Reading mutations in a minibinder against a Thalassomonas protein

The target is an endonuclease/exonuclease/phosphatase family protein from Thalassomonas, possibly a single domain of it: MPKAFSVLSWNIEHLKGKRPDRLFRIVNTIKFENPDIFALYEVEGKTVYNSLLNELPGYSFHITEGPQTQEILVAVKHKFTAFFSQRVEFKSSFSRLRPGAMLSVRIEGQDYSLMFLHLKSQSTPIGLGVRDVQFASIYKLKRKLDKLAGNKQKANFIVLGDFNTMGMNYSGKKYDIPASAELARMDNYIRRRSVAMRRLSKTCPNTWSNGSGSSYPPADLDQVLVAKHLKTRLWHNKLPVNEKDPRFNSGQAEVDIRGWVDQATIEEQDKWIENYSDHCYLYFEVTKPAT

The starting design is a minibinder of 93 residues: MSEDERRFRRFAAAALELLDFMGIVPPGGRRFSISNPLPDGLQVLFAAALTDPPRVSATVKAGDGPIIPVEVDLDDDAETLYRRVKEAVRRAA

In silico complex, binder last:
Amino acid sequence: MPKAFSVLSWNIEHLKGKRPDRLFRIVNTIKFENPDIFALYEVEGKTVYNSLLNELPGYSFHITEGPQTQEILVAVKHKFTAFFSQRVEFKSSFSRLRPGAMLSVRIEGQDYSLMFLHLKSQSTPIGLGVRDVQFASIYKLKRKLDKLAGNKQKANFIVLGDFNTMGMNYSGKKYDIPASAELARMDNYIRRRSVAMRRLSKTCPNTWSNGSGSSYPPADLDQVLVAKHLKTRLWHNKLPVNEKDPRFNSGQAEVDIRGWVDQATIEEQDKWIENYSDHCYLYFEVTKPAT
Amino acid sequence: MSEDERRFRRFAAAALELLDFMGIVPPGGRRFSISNPLPDGLQVLFAAALTDPPRVSATVKAGDGPIIPVEVDLDDDAETLYRRVKEAVRRAA
């Protein structure tokens, strides 16, 4: 299946201009992967933005306009004309939350709408509730985009980023909602005919780790949703060295998770997390439609 | 629709016209930026926010050169935007 374009998505753990060594590593990773479109989350505003412009001259850069401490930066190769907009409904009336970072692009005669999200964190009742409202805004936007696409086809809509899908802890264990239940609820809504989306499988479900010394287990925080008709390249599943469940699937998945999951030892994983990010990055390739 | 919103939408339309953008533009946006190479090898970015008052900004980059601010007005049409981009490059040369 021929590639239409590639996407890289990476929560870079509060990247500041004060860490030129980490910025250099992130830049080199992006150069190596050479994505058509990429997004970085938790970007410290203007200083990092300007550094990336200088280091990655083949891209046009767009950044959300917030308090400039944890912005979403979106980049697209110069050969693509792109319209970037910010969707305030994803702030859910909280001034400190990020808007939805939305990129409209035409690639080889096809229109694609990509929305990059960094959703409400915390495993509190408020955290779960705000994320659920943010998910509803995704469903509403997909229906609107389908109307704009008209009778001929559903919109080529992709929603991705750090969804912070960590479930909820509530007054002890009895009323807890596991992350898997939060994801299952989202999966139920997106597969409805009126929304017609699906959540992409990942070569490792867990995208976040605070290392071997942490009391927090690895977590399934970064997601990719696509319009149901979109197809992607497949990658072989991974069993990271820190994963104890031997039932990890030996099959294939739609999004390749890269970073600390690829390290050969626990010590190397911890070093990667320290030097790069507590998040792996997501890499996927959207394929051209068959016609 | 307020006068400020009408001016904001006209600026977006002017920037889209200059860049010959034919993609889907999501409705109801209150902030945007548009990037594209122009035919003469210039790399432009136009941005606007529907604040009170509305804000607009633009930059241009020629090849590997520095990013140059471009003074733009909310009421600029596509021809005017192009002329301002070219003038900014010329002044920085």

The site of interest includes the target strands running from Tyr59 to His62 and from Ala82 to Arg87, a further strand carrying Met102, Ser104 and Arg106, and nearby loops and helices. All structures and effects described here come from computer predictions of the interface, not from measurements.

Each variant is made from the baseline, meaning the best design so far, and is compared with it. The first baseline is the starting design, which has no reliable placement on the target, so its contacts cannot be assigned.

What does S35L do, replacing a small polar serine in the binder's first strand with leucine?

Result: The modelled interaction gets weaker. The variant has no dependable pose either, so contacts cannot explain the difference, and Ser35 stays.

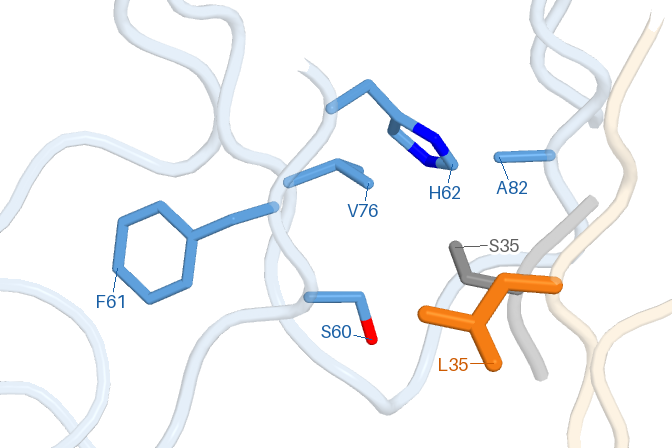
S35L is shown with the old side chain in gray, the new one in orange, and target residues including Phe61, His62 and Ala82 in blue. The close-ups each come from a single predicted structure, whose polar contacts are dashed; only those that persist from model to model count as bonds in the text.

How does N36E fare, putting a longer, negatively charged side chain at the next position of that strand?

Result: Predicted affinity falls. The binder's placement remains uncertain, leaving it open whether length or charge is responsible.

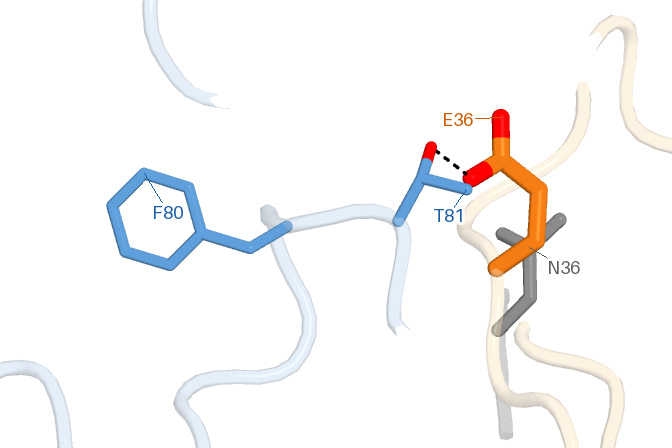
N36E is shown with target Phe80 and Thr81.

What follows from I24A, which trims an isoleucine in a binder loop to a methyl group?

Result: The predicted effect is negative. Alanine offers less hydrophobic surface to bury, which may matter, but there is no trustworthy complex in which to check this.

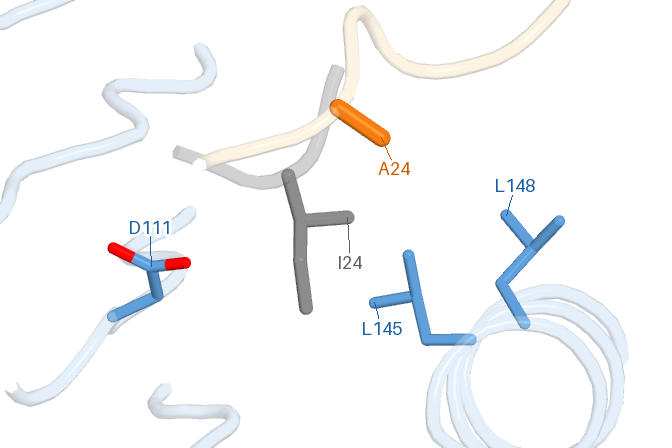
I24A is shown with target Asp111, Leu145 and Leu148.

I34L keeps the size of a side chain in the binder's first strand but moves its branch point. What is the effect?

Result: The mutation is predicted to impair binding. No settled pose emerges, though one possible reason for the loss is that leucine generally favors strands less than isoleucine does.

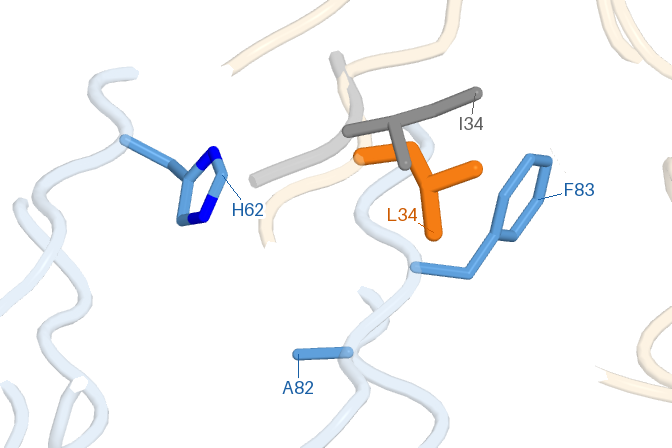
I34L is shown with target His62, Ala82 and Phe83.

What happens with G23V, which gives a glycine in the binder's loop a branched side chain?

Result: The modelled interaction weakens, and the docking is still unresolved. Glycine allows backbone angles that valine resists, so the cost may lie in the shape of the loop.

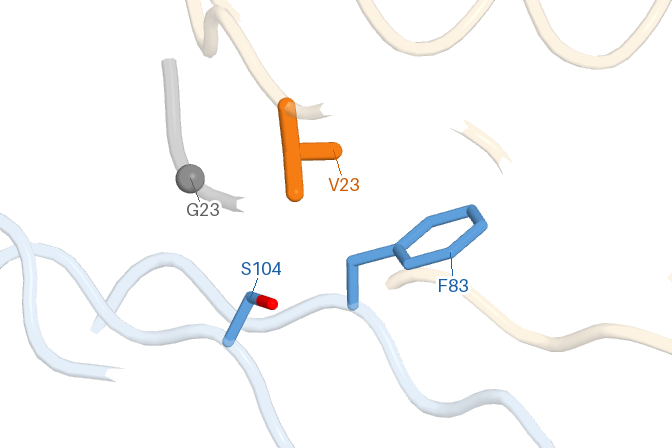
G23V is shown with target Phe83 and Ser104, with the old binder laid onto the new pose.

P26Q replaces a rigid proline in that binder loop with a flexible, polar glutamine. What is the outcome?

Result: Predicted affinity goes down. The variant's position on the target is too uncertain for contacts to supply a reason. Proline restricts the backbone, so removing it may leave the loop less ordered.

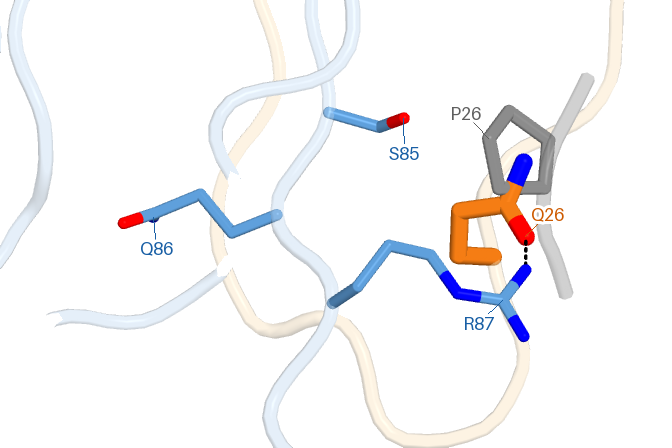
P26Q is shown with target Ser85, Gln86 and Arg87, with the old binder laid onto the new pose.

How does the same loop respond to M22Y, an exchange of flexible methionine for aromatic tyrosine?

Result: This change is predicted to be damaging. Neither version is placed firmly enough to show why, and the starting design remains the baseline.

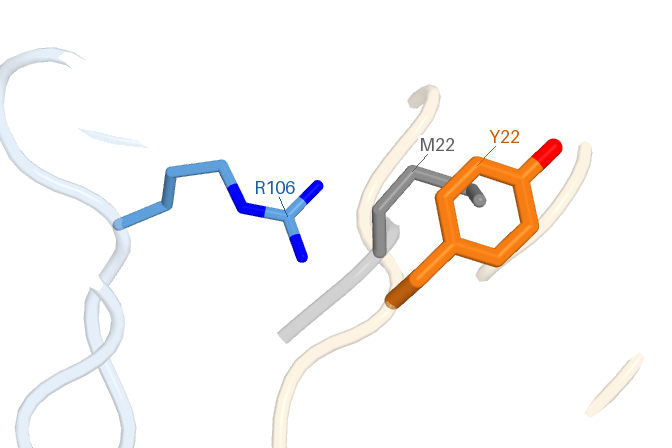
M22Y is shown with target Arg106.

What does L16K do, replacing a leucine in the binder's first helix with positively charged lysine?

Result: Predicted affinity rises sharply, and L16K is carried forward. The binder now takes a well-defined position, with its Lys16 resting against target Phe83. Lysine can lay its carbon chain along an aromatic ring while keeping its charged tip in water, which may suit this spot, although that contact hardly explains so large a gain.

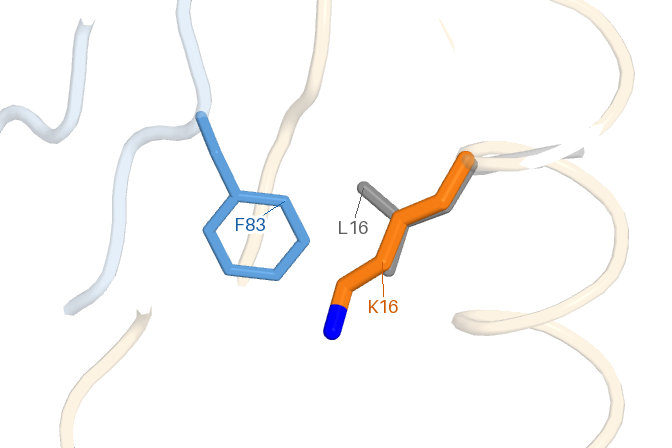
L16K is shown with target Phe83.

In the new baseline, binder Ile34 also lies against target Phe83. What comes of shortening it by a carbon with I34V?

Result: The modelled interaction gets much weaker, and the binder loses its defined position. Valine suits strands well, so the likelier cause is that it fills the space beside target Phe83 less completely.

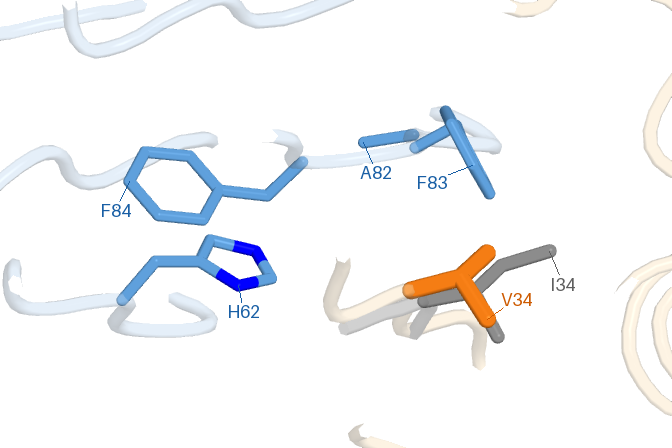
I34V is shown with target His62, Ala82, Phe83 and Phe84.

Gln43, in the binder's second strand, touches target His78 and forms a hydrogen bond with it. How does Q43L fare?

Result: The predicted effect is strongly negative. The binder docks differently, with its Leu43 against target Asp21 and Phe24. A leucine side chain cannot form the hydrogen bond, which suggests that a polar group here helps maintain the baseline arrangement.

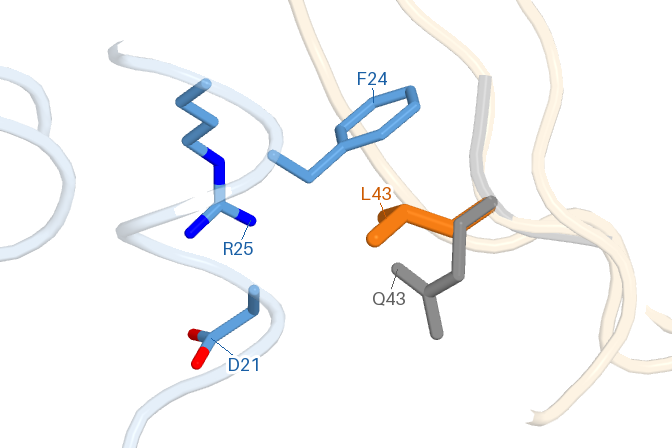
Q43L is shown with target Asp21, Phe24 and Arg25, with the old binder laid onto the new pose.

What if binder Ile34, in contact with target Phe83, becomes a longer, unbranched methionine through I34M?

Result: Predicted affinity falls steeply, and the pose becomes uncertain. Leucine, valine and methionine are all hydrophobic, yet each fares worse than isoleucine. The position appears to need isoleucine's particular combination of volume and branching near the backbone.

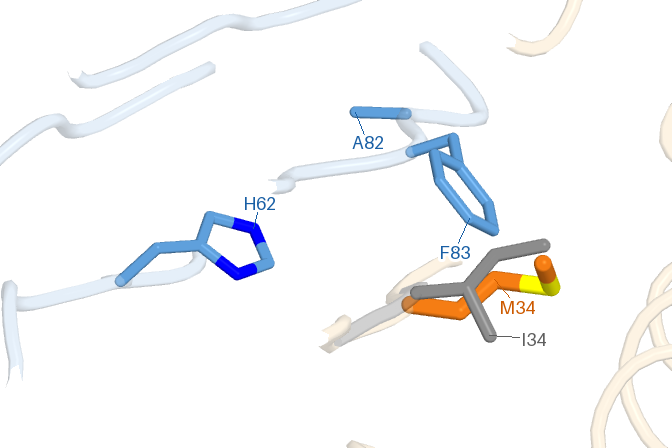
I34M is shown with target His62, Ala82 and Phe83.

Lys61, in the binder's third strand, makes no consistent contact with the target. What does K61R do, keeping the charge but changing the group that carries it?

Result: The mutation is predicted to improve binding and joins L16K in the baseline. Binder Arg61 forms a hydrogen bond to the backbone of target Leu53 and leans on target Pro57, while binder Ile67 loses its contact with that leucine. Arginine's longer reach and flat, donor-rich tip probably let it engage a backbone carbonyl that lysine does not hold.

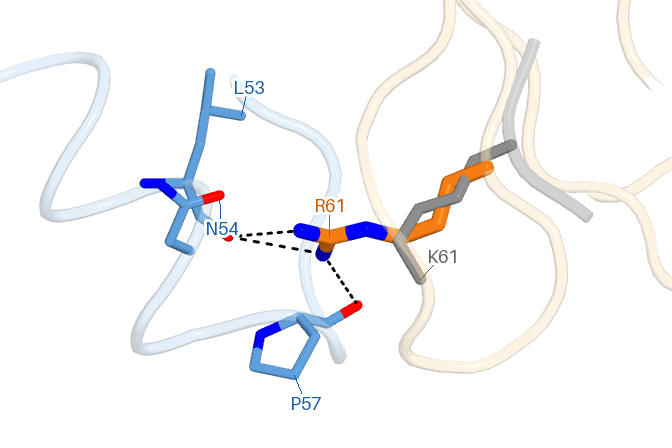
K61R is shown with target Leu53, Asn54 and Pro57.

Pro26, in the binder's loop, nestles among target Met102, Leu141 and Leu145. What happens when P26W puts tryptophan there?

Result: The change is predicted to be very damaging. Binder Trp26 lies against target Phe83 and Ser85 instead. The backbone hydrogen bonds from binder Met22 to target Arg106 and from binder Ile24 to target Ser104 disappear, as does the contact of Ile24 with target Leu148. Binder Phe21, Val25 and Pro27 gain contacts with target Val105, Leu148 and Arg87, respectively, but these apparently do not compensate. Since glutamine also fares worse, proline's compact, rigid ring probably both shapes the loop and fits the hydrophobic patch.

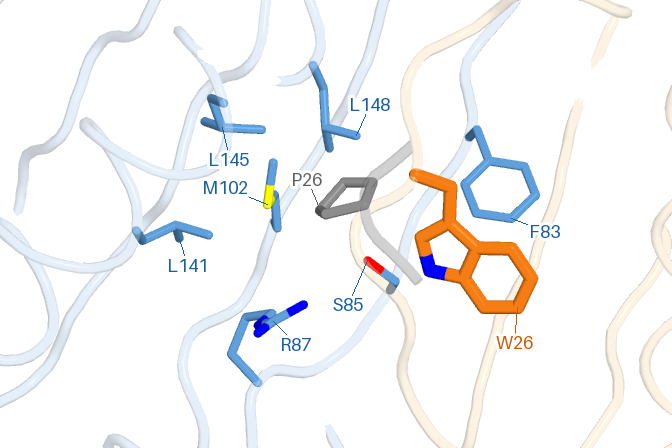
P26W is shown with target residues including Phe83, Ser85, Met102, Leu141 and Leu145.

Binder Asn36 sits against target Thr81 and forms a hydrogen bond with it. What is the effect of N36Y?

Result: The modelled interaction becomes far weaker, with no reliable placement left. Tyrosine can also form hydrogen bonds, but its ring may be too bulky for this part of the strand.

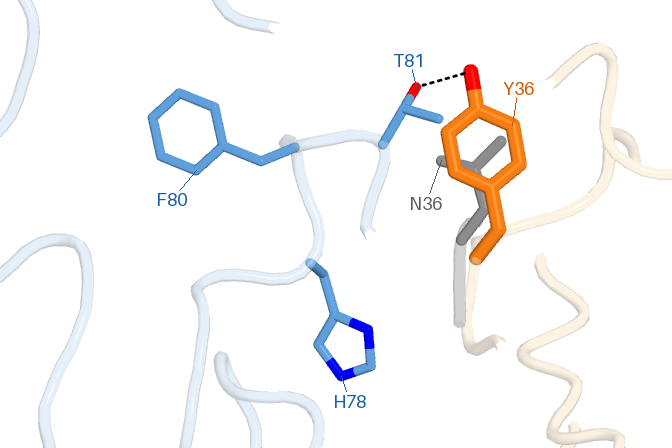
N36Y is shown with target His78, Phe80 and Thr81.

Arg31, in the binder's first strand, forms a salt bridge with target Glu65 and meets target Gln86 through both packing and a hydrogen bond between backbones. What follows from reversing its charge with R31E?

Result: The mutation is predicted to impair binding severely. Binder Glu31 still touches both target residues, but the salt bridge and the backbone bond are gone. Repulsion between neighboring carboxylates is a likely cause.

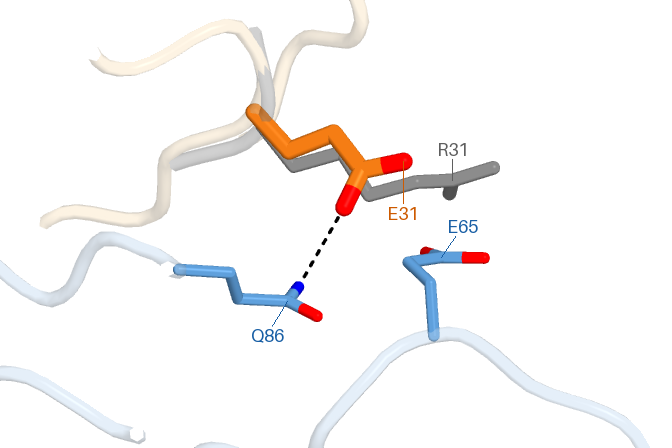
R31E is shown with target Glu65 and Gln86.

How does N36G fare, removing the side chain of the binder asparagine that touches and hydrogen-bonds to target Thr81?

Result: The modelled interaction gets much stronger, and N36G is added to the baseline. Binder Gly36 only grazes target His78, Phe80 and Thr81. Binder Pro37 shifts from target His78 to Lys79, and binder Arg31 loses its backbone bond to target Gln86. These contacts do not account for the gain. With glutamate and tyrosine both worse than asparagine, a reasonable inference is that minimal bulk or a freer backbone helps the strand settle beside the target's loop.

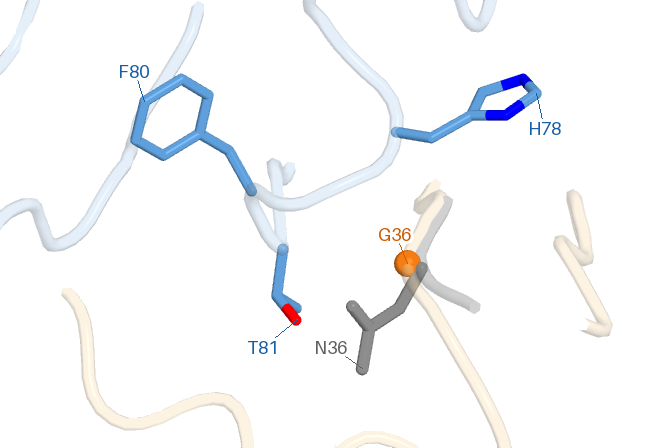
N36G is shown with target His78, Phe80 and Thr81.

Phe21, in the binder's loop, lies across target Thr81, Ala82, Phe83 and Ser104. What does F21R do?

Result: Predicted affinity drops a long way, so Phe21 is kept. Binder Arg21 merely brushes target Arg106. Binder Met22 loses its backbone bond to that arginine and now touches target Thr81 and Ala82, while binder Leu19 gains a backbone hydrogen bond to target Thr81. A flexible, charged side chain seems unable to cover the surface that the aromatic ring occupies.

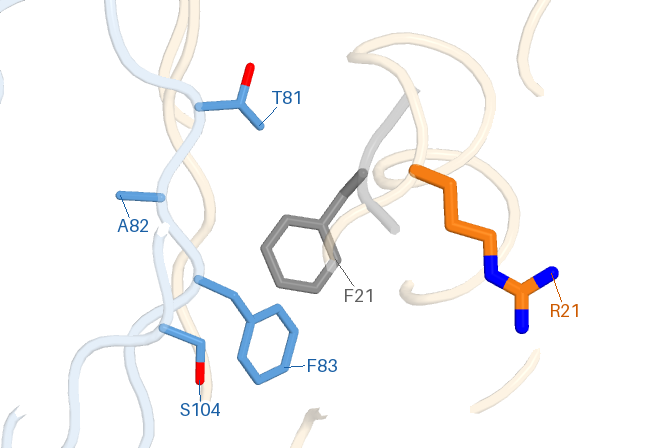
F21R is shown with target Thr81, Ala82, Phe83 and Ser104.

The best design overall carries L16K, N36G and K61R. Its interface is modelled with confidence, and its predicted binding is far stronger than that of the starting design.

Its sequence is: MSEDERRFRRFAAAAKELLDFMGIVPPGGRRFSISGPLPDGLQVLFAAALTDPPRVSATVRAGDGPIIPVEVDLDDDAETLYRRVKEAVRRAA

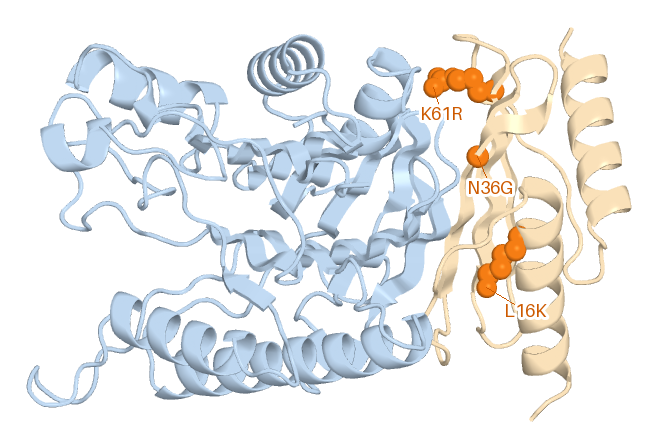
The whole final complex is shown with the target in pale blue, the binder in pale orange, and the side chains that differ from the start as orange spheres.

The predictions favor a binder that pairs a strand with the target's own. The backbones of binder Ser33 and Ser35 bond to those of target Phe84 and Ala82, and both serines form hydrogen bonds with target His62. Along this binder strand, the preferred residues are a positive arginine at 31 facing target Glu65, isoleucine at 34, a small polar serine at 35 and glycine at 36.

They also favor surrounding target Phe83, here with binder Lys16, Phe21, Val25, Phe32 and Ile34. The binder's loop does best with an aromatic ring at 21, methionine and glycine at 22 and 23, isoleucine at 24 against target Leu148 and Ala149, and proline at 26 on the hydrophobic patch. Elsewhere, polar Gln43 of the binder suits target His78, and binder Arg61 reaches the target backbone at Leu53 and Pro57.

The changes to avoid in the binder, by these predictions, are added bulk at 23, 26 or 36, a negative charge at 31, arginine at 21, leucine at 16, 35 or 43, and even close hydrophobic substitutes for Ile34.